The starting design is a nanobody that meets its target, a bacterial SET domain-containing protein, mainly through its CDR loops. All structures and binding effects described here are inferred by computation rather than observed. Numbering is sequential along each chain and follows no antibody scheme.

Target (possibly one domain of the protein): MLLIDTYVGPSAIEGVGVFAAEPIRAGQMIYRFAPEFDRLIALAELDSLPESIRRFVDRYTYPYPGKPDVLVLDADNGRHMNHSLTPNTDFRDSVYGYAIADIAPGEEITCNYSEFEPGFEMMPSLVAAHARANGSDPSHAG

Starting binder: QVQLQESGGGLVQAGGSLRLSCAASGSTFNLYAMGWYRQAPGKQREFVAISLPKRTIYAGSVKGRFTISRDNAKNTVYLQMNSLEPEDTAVYYCNVPKDYREYWGQGTQVTVSA

Co-folded model of the target and the binder:
Amino acid sequence: MLLIDTYVGPSAIEGVGVFAAEPIRAGQMIYRFAPEFDRLIALAELDSLPESIRRFVDRYTYPYPGKPDVLVLDADNGRHMNHSLTPNTDFRDSVYGYAIADIAPGEEITCNYSEFEPGFEMMPSLVAAHARANGSDPSHAG
Amino acid sequence: QVQLQESGGGLVQAGGSLRLSCAASGSTFNLYAMGWYRQAPGKQREFVAISLPKRTIYAGSVKGRFTISRDNAKNTVYLQMNSLEPEDTAVYYCNVPKDYREYWGQGTQVTVSA
């Protein structure tokens, strides 16, 4: 559950992203998993779901901390948050998220998916797009 | 449940130092974040400092004067406050997120006289 006002819009990183609708200060908690609001989905239950829903879950969930067979689905804009190698947040414990820099209204809020998804690796096409957004030269991506 | 006990507040002259402590007890296994907030009379509570597993973050007004540290074996967070100014006068609160909640201490008064 995002604890700050946000909107979803076109992202320079990938598809849509989450943007601050208000000023966010460094050290501010911006996210908390809310069992009264967000969803937990057991991996064992995925085979009983329609294929379109399995793709949605695969795209928009992350592993529950310490239980890789349980997925979290954020019920709000938080599920659209894009990955960055230079994020403006800390999600080390994916149950809580903190701003690590001041974030102005209209700035994209990003996180590093490797903080809560063990073994995360960017697809080659996303590496090139992400490098352009961060000003790196994609011609040397190995 | 987490219980938080702050200590180390008091009266100090401007330019002086204080060290705050906050001990967490109860369900304290693997605490992620421990932080300090403060509230001056008639003002909203404001962020002071937070200790995360890989970094510390400070409010701009205290950066360079305050140092947060923690002892994970004791589940205790410290705030070393140096070069204190009258504007630092507030009740200082410890905060710990746990069990999908935020826990707050009762606060410790810090008063900085001119």

In CDR1, the binder's Y32 hydrogen-bonds to target D90 and lies against target R92, D93, Y96 and Y98. Binder A33, I50 and L52 also gather around target Y98. In CDR2, R55 forms a salt bridge with target D90, while P53 and K54 touch target R92. CDR3 follows the target strand carrying Y96, and the framework's F47 rests on target G27. Each variant is built on the parent sequence, meaning the best design so far.

The first variant swaps Y to N at position 32 and K to S at position 54. The predicted interaction with the target is greatly weakened, and the binder cannot be placed reliably. Asparagine can hydrogen-bond but lacks the reach and broad face of tyrosine, while serine removes a positive charge near target R92. The two effects cannot be separated here.

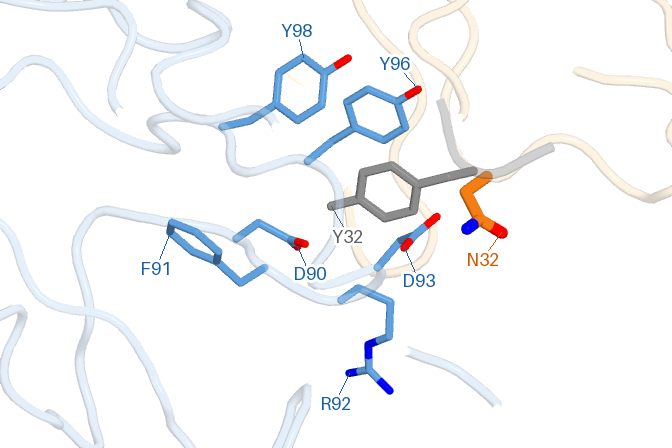
Y32N laid onto the parent's pose near target D90, R92 and Y98, with the old side chain gray, the new one orange and target residues blue. Dashes in these pictures mark polar contacts in a single prediction; only those that persist from model to model count as bonds in the text.

With K to D at position 54 alone, predicted affinity increases relative to the parent sequence. The lysine put its positive charge beside target R92, so relief of repulsion is the likely cause. The aspartate makes no consistent contact itself, but binder Y32 and the backbone of P53 now hydrogen-bond to that arginine, while Y32 leaves target Y96. The parent sequence now carries D54.

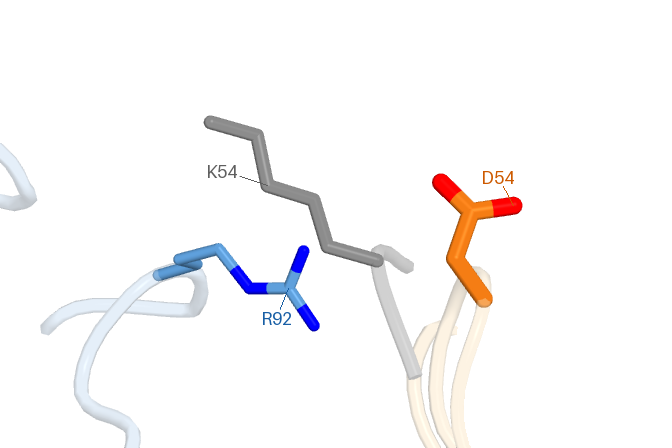
K54D beside target R92.

A variant with A to L at position 33 and P to E at position 97 is expected to bind far more weakly than the parent, and has no dependable pose. Binder A33 touches target Y98, where leucine may not fit. Binder P97 lies against target M29 and Y96, a largely nonpolar patch that would poorly suit a carboxylate. Either swap could be responsible.

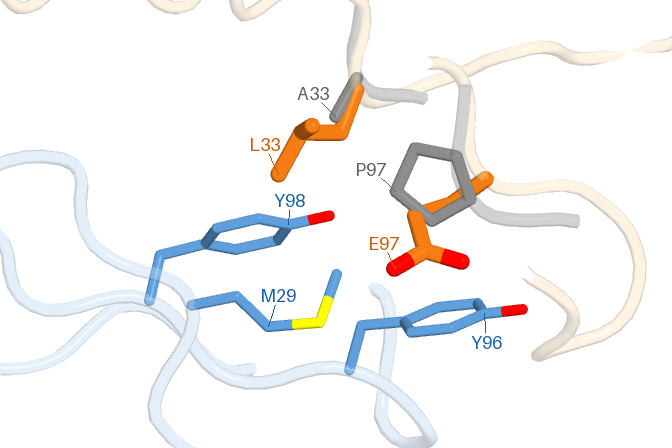
P97E and A33L laid onto the parent's pose, with target M29, Y96 and Y98.

After R to E at position 101, modelled binding moves neither appreciably up nor down. This CDR3 residue holds target Y96 through a backbone hydrogen bond, which survives the swap and may explain why reversing the charge matters so little. Binder Y100 loses its contacts with target R32 and Y64 at no evident net cost. The parent keeps R101.

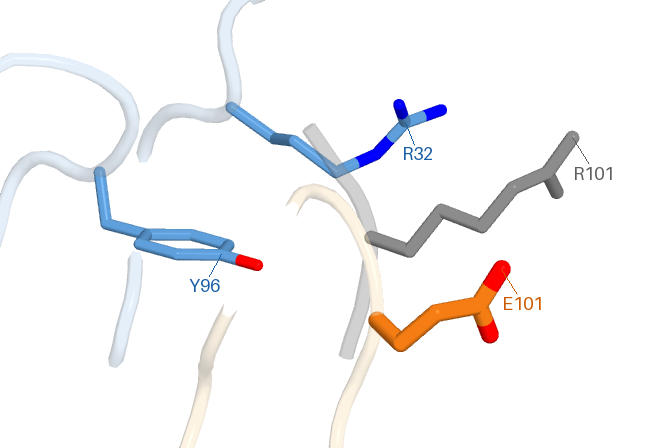
R101E with target R32 and Y96.

Swapping L to I at position 31 and P to S at position 53 greatly strengthens the predicted interaction. Position 31 has no lasting target contact either way, and S53 only grazes target R92, giving up the proline's backbone hydrogen bond. The gains appear next door, where the backbone of binder L52 takes over that bond and D54 forms a salt bridge with the same arginine. Binder F47 also shifts from target G27 to R25, and Y100 lets go of target R32 and Y64.

Removing proline may let CDR2 settle around the arginine, although neither swap is tested alone. Both join D54 in the parent sequence.

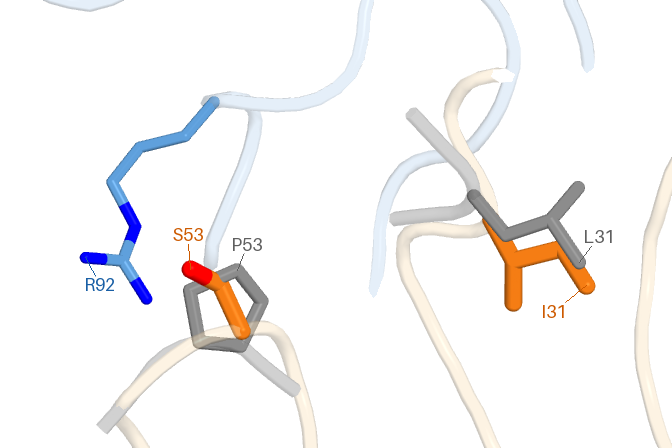
P53S and L31I, with target R92.

The next variant pairs Y to S at position 32 with D to S at position 99. Computed affinity decreases sharply, and no reliable placement emerges. Binder D99 only brushes target Y96, whereas Y32 hydrogen-bonds to target D90 and R92 and lies against D93 and Y98. Serine is too short to span these residues, which makes position 32 the likelier cause.

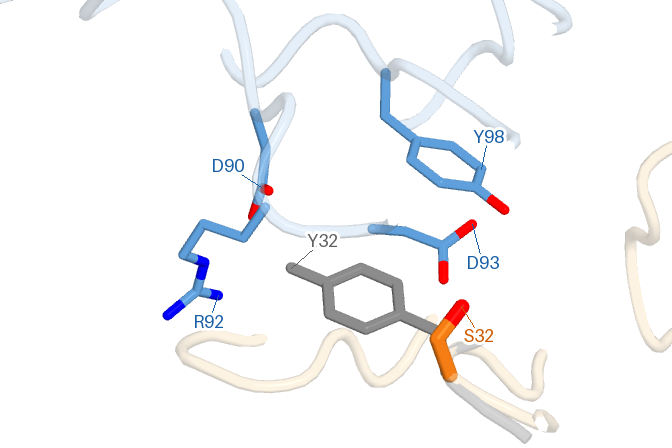
Y32S laid onto the parent's pose, with target D90, R92, D93 and Y98.

Combining Y to A at position 100 with R to P at position 101 is predicted to give much weaker binding, and the pose becomes uncertain. Alanine removes the ring that covers target F33 and V95. Both binder positions also form backbone hydrogen bonds to target Y96, and proline, which has no amide hydrogen and restricts the chain, could disrupt that pairing.

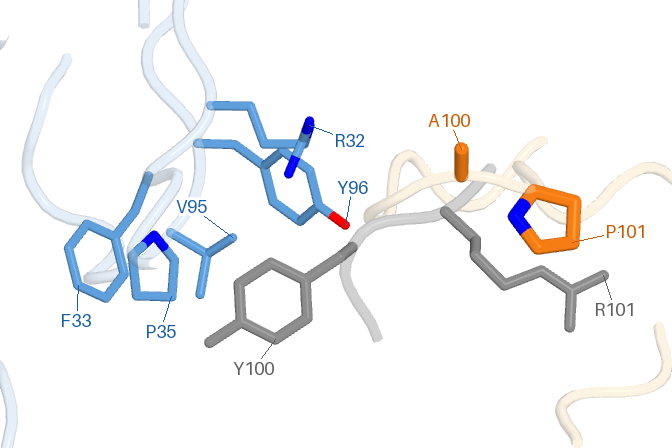
Y100A and R101P laid onto the parent's pose, with target F33, V95 and Y96.

Following Y to R at position 32 alone, modelled binding moves steeply downward. The new arginine hydrogen-bonds to the backbone of target R92 and touches D93, but the tyrosine's contacts with target D90 and Y98 are gone. Binder A33 loses target Y98 too. Although there are acidic residues nearby, a flexible positive side chain apparently cannot replace a flat ring with a hydroxyl at its tip.

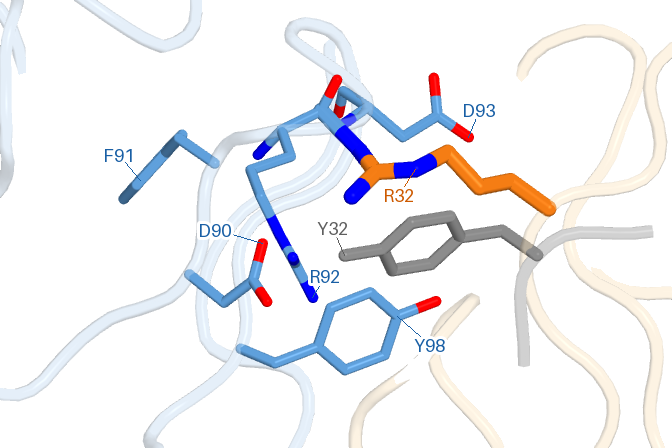
Y32R with target D90, R92, D93 and Y98.

In the variant with R to G at position 55, the predicted interaction is much weakened. The arginine sits near the like charge of target R92, but it also forms the salt bridge with target D90 and lies against I100. Glycine supplies neither contact. Binder D54 ends up near the negative charge of target D90, and L52 loses its backbone bond to target R92, suggesting that the loop shifts without its anchor.

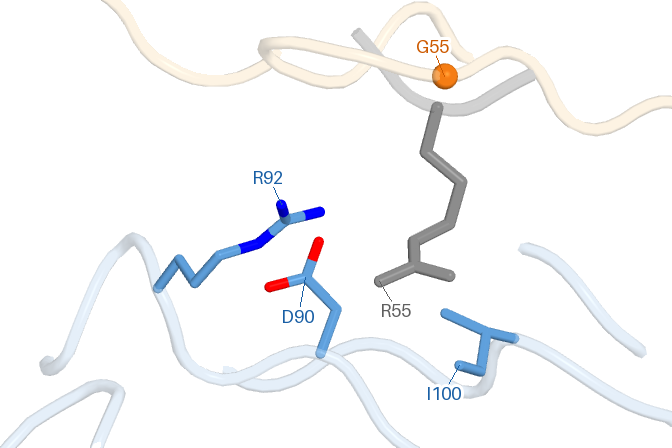
R55G with target D90, R92 and I100.

For Y to K at position 32 together with R to Y at position 55, predicted affinity falls far below the parent's, with no trustworthy pose. The ring and the positive charge effectively trade places, and both original residues are partners of target D90. Each position has already proved sensitive alone, so both swaps may contribute.

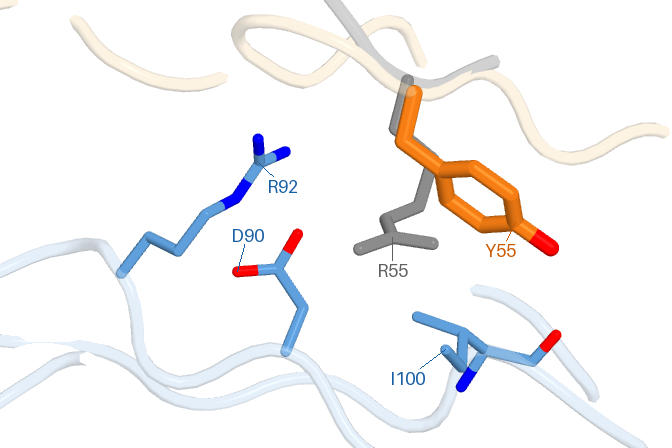
R55Y laid onto the parent's pose, with target D90, R92 and I100.

The variant with L to F at position 52 is expected to bind more weakly than the parent. Phenylalanine keeps the leucine's contacts with target D90 and Y98 and adds target I100, but the backbone hydrogen bond to target R92 disappears. The larger ring may push CDR2 out of position, costing more than the extra nonpolar contact returns.

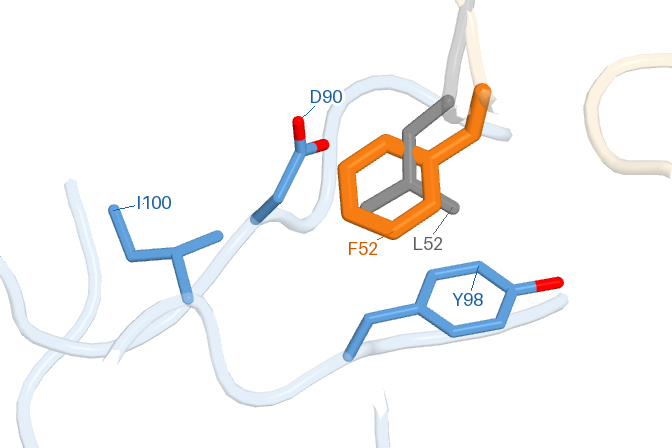
L52F with target D90, Y98 and I100.

With L to K at position 52 and P to V at position 97, computed binding moves far downward and the binder has no settled placement. Lysine might pair with target D90, but it also brings a charge against target Y98 and close to R92. Valine stays nonpolar beside target M29 and Y96, yet lacks proline's constraint on the backbone. Their separate costs are unknown.

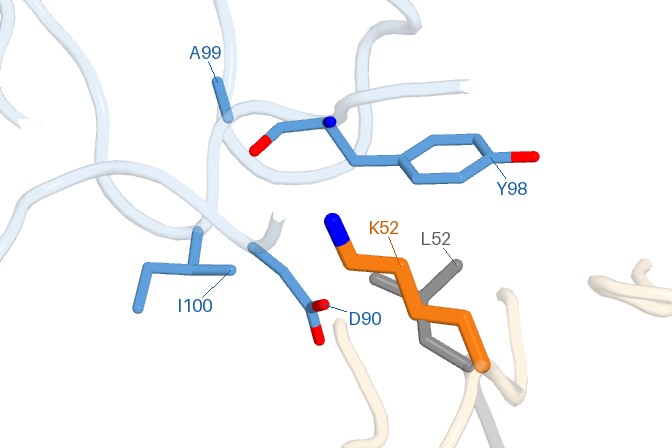
L52K laid onto the parent's pose, with target D90, Y98 and I100.

Swapping R to A at position 55 strongly weakens the modelled interaction. Alanine just skims target R92 and reaches neither D90 nor I100, and binder F47 loses target R25. Since alanine and glycine both fare badly, the missing arginine side chain is a better explanation than glycine's flexibility.

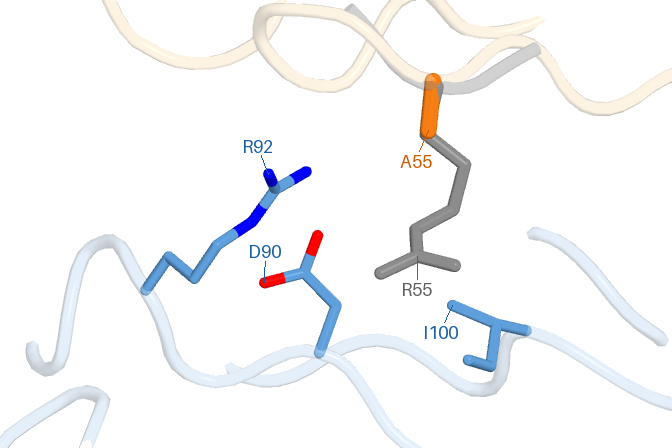
R55A with target D90, R92 and I100.

In a variant with P to I at position 97 and Y to M at position 100, predicted affinity decreases greatly, and the pose is unreliable. Both replacements are hydrophobic, but isoleucine changes the shape facing target M29 and Y96, and methionine offers no ring to target F33 and V95. Hydrophobicity alone seems insufficient at one or both positions.

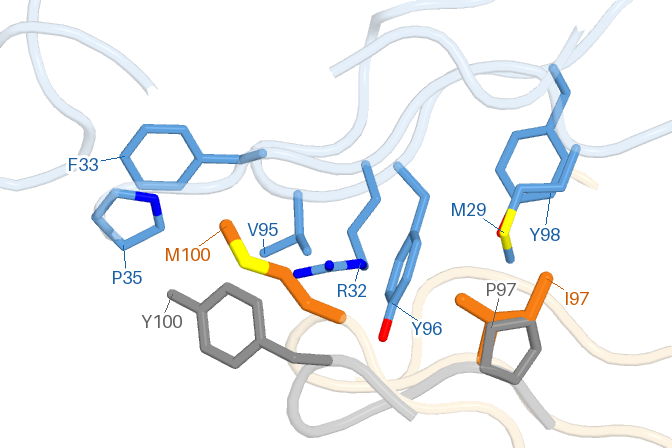
Y100M and P97I laid onto the parent's pose, with target M29, F33, V95 and Y96.

P to A at position 97 alone is predicted to give weaker binding than the parent sequence. Alanine still touches target Y96 but no longer reaches M29, and binder Y32 loses target Y98. Proline probably both fills this spot and shapes CDR3. Binder Y100 regains its backbone bond to target R32, evidently without making up the loss.

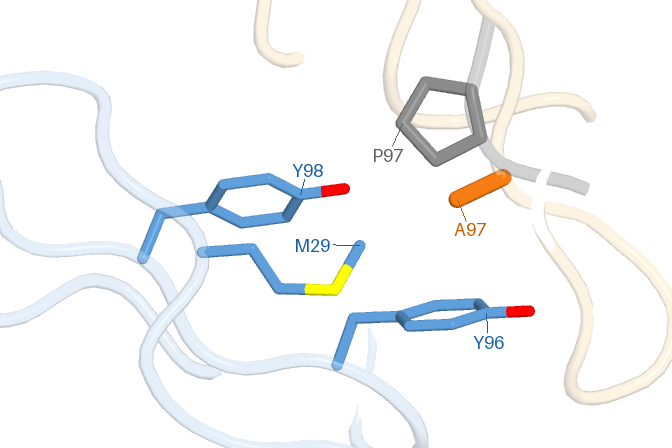
P97A with target M29, Y96 and Y98.

The best design overall carries L to I at position 31, P to S at position 53 and K to D at position 54. It is predicted to bind far better than the starting design, with moderate confidence in the modelled interface.

Final binder: QVQLQESGGGLVQAGGSLRLSCAASGSTFNIYAMGWYRQAPGKQREFVAISLSDRTIYAGSVKGRFTISRDNAKNTVYLQMNSLEPEDTAVYYCNVPKDYREYWGQGTQVTVSA

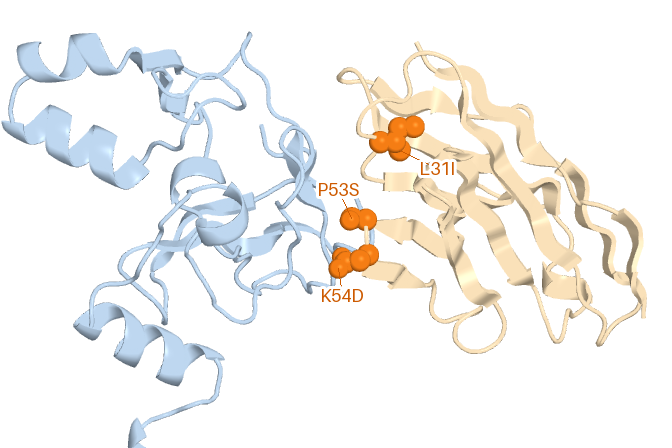
The final complex, with the target pale blue, the binder pale orange and the side chains that differ from the start as orange spheres.

The predictions favor a binder that complements the target's neighbouring D90 and R92. That means tyrosine at binder position 32 to hydrogen-bond to both, arginine at 55 to pair with the aspartate, and aspartate rather than lysine at 54 to face the arginine. Serine at 53 and isoleucine at 31 are favored as a pair. Around target Y98, leucine suits binder position 52 better than the bulkier phenylalanine.

In CDR3, the predictions favor proline at 97 against target M29 and Y96, and a backbone able to hydrogen-bond to target Y96, while position 101 tolerates either charge. Binder A33 and Y100 are prudent to keep, though they are only changed alongside other swaps. The clearest things to avoid are replacing the binder's Y32, shortening its R55, and putting a positive charge at its position 54.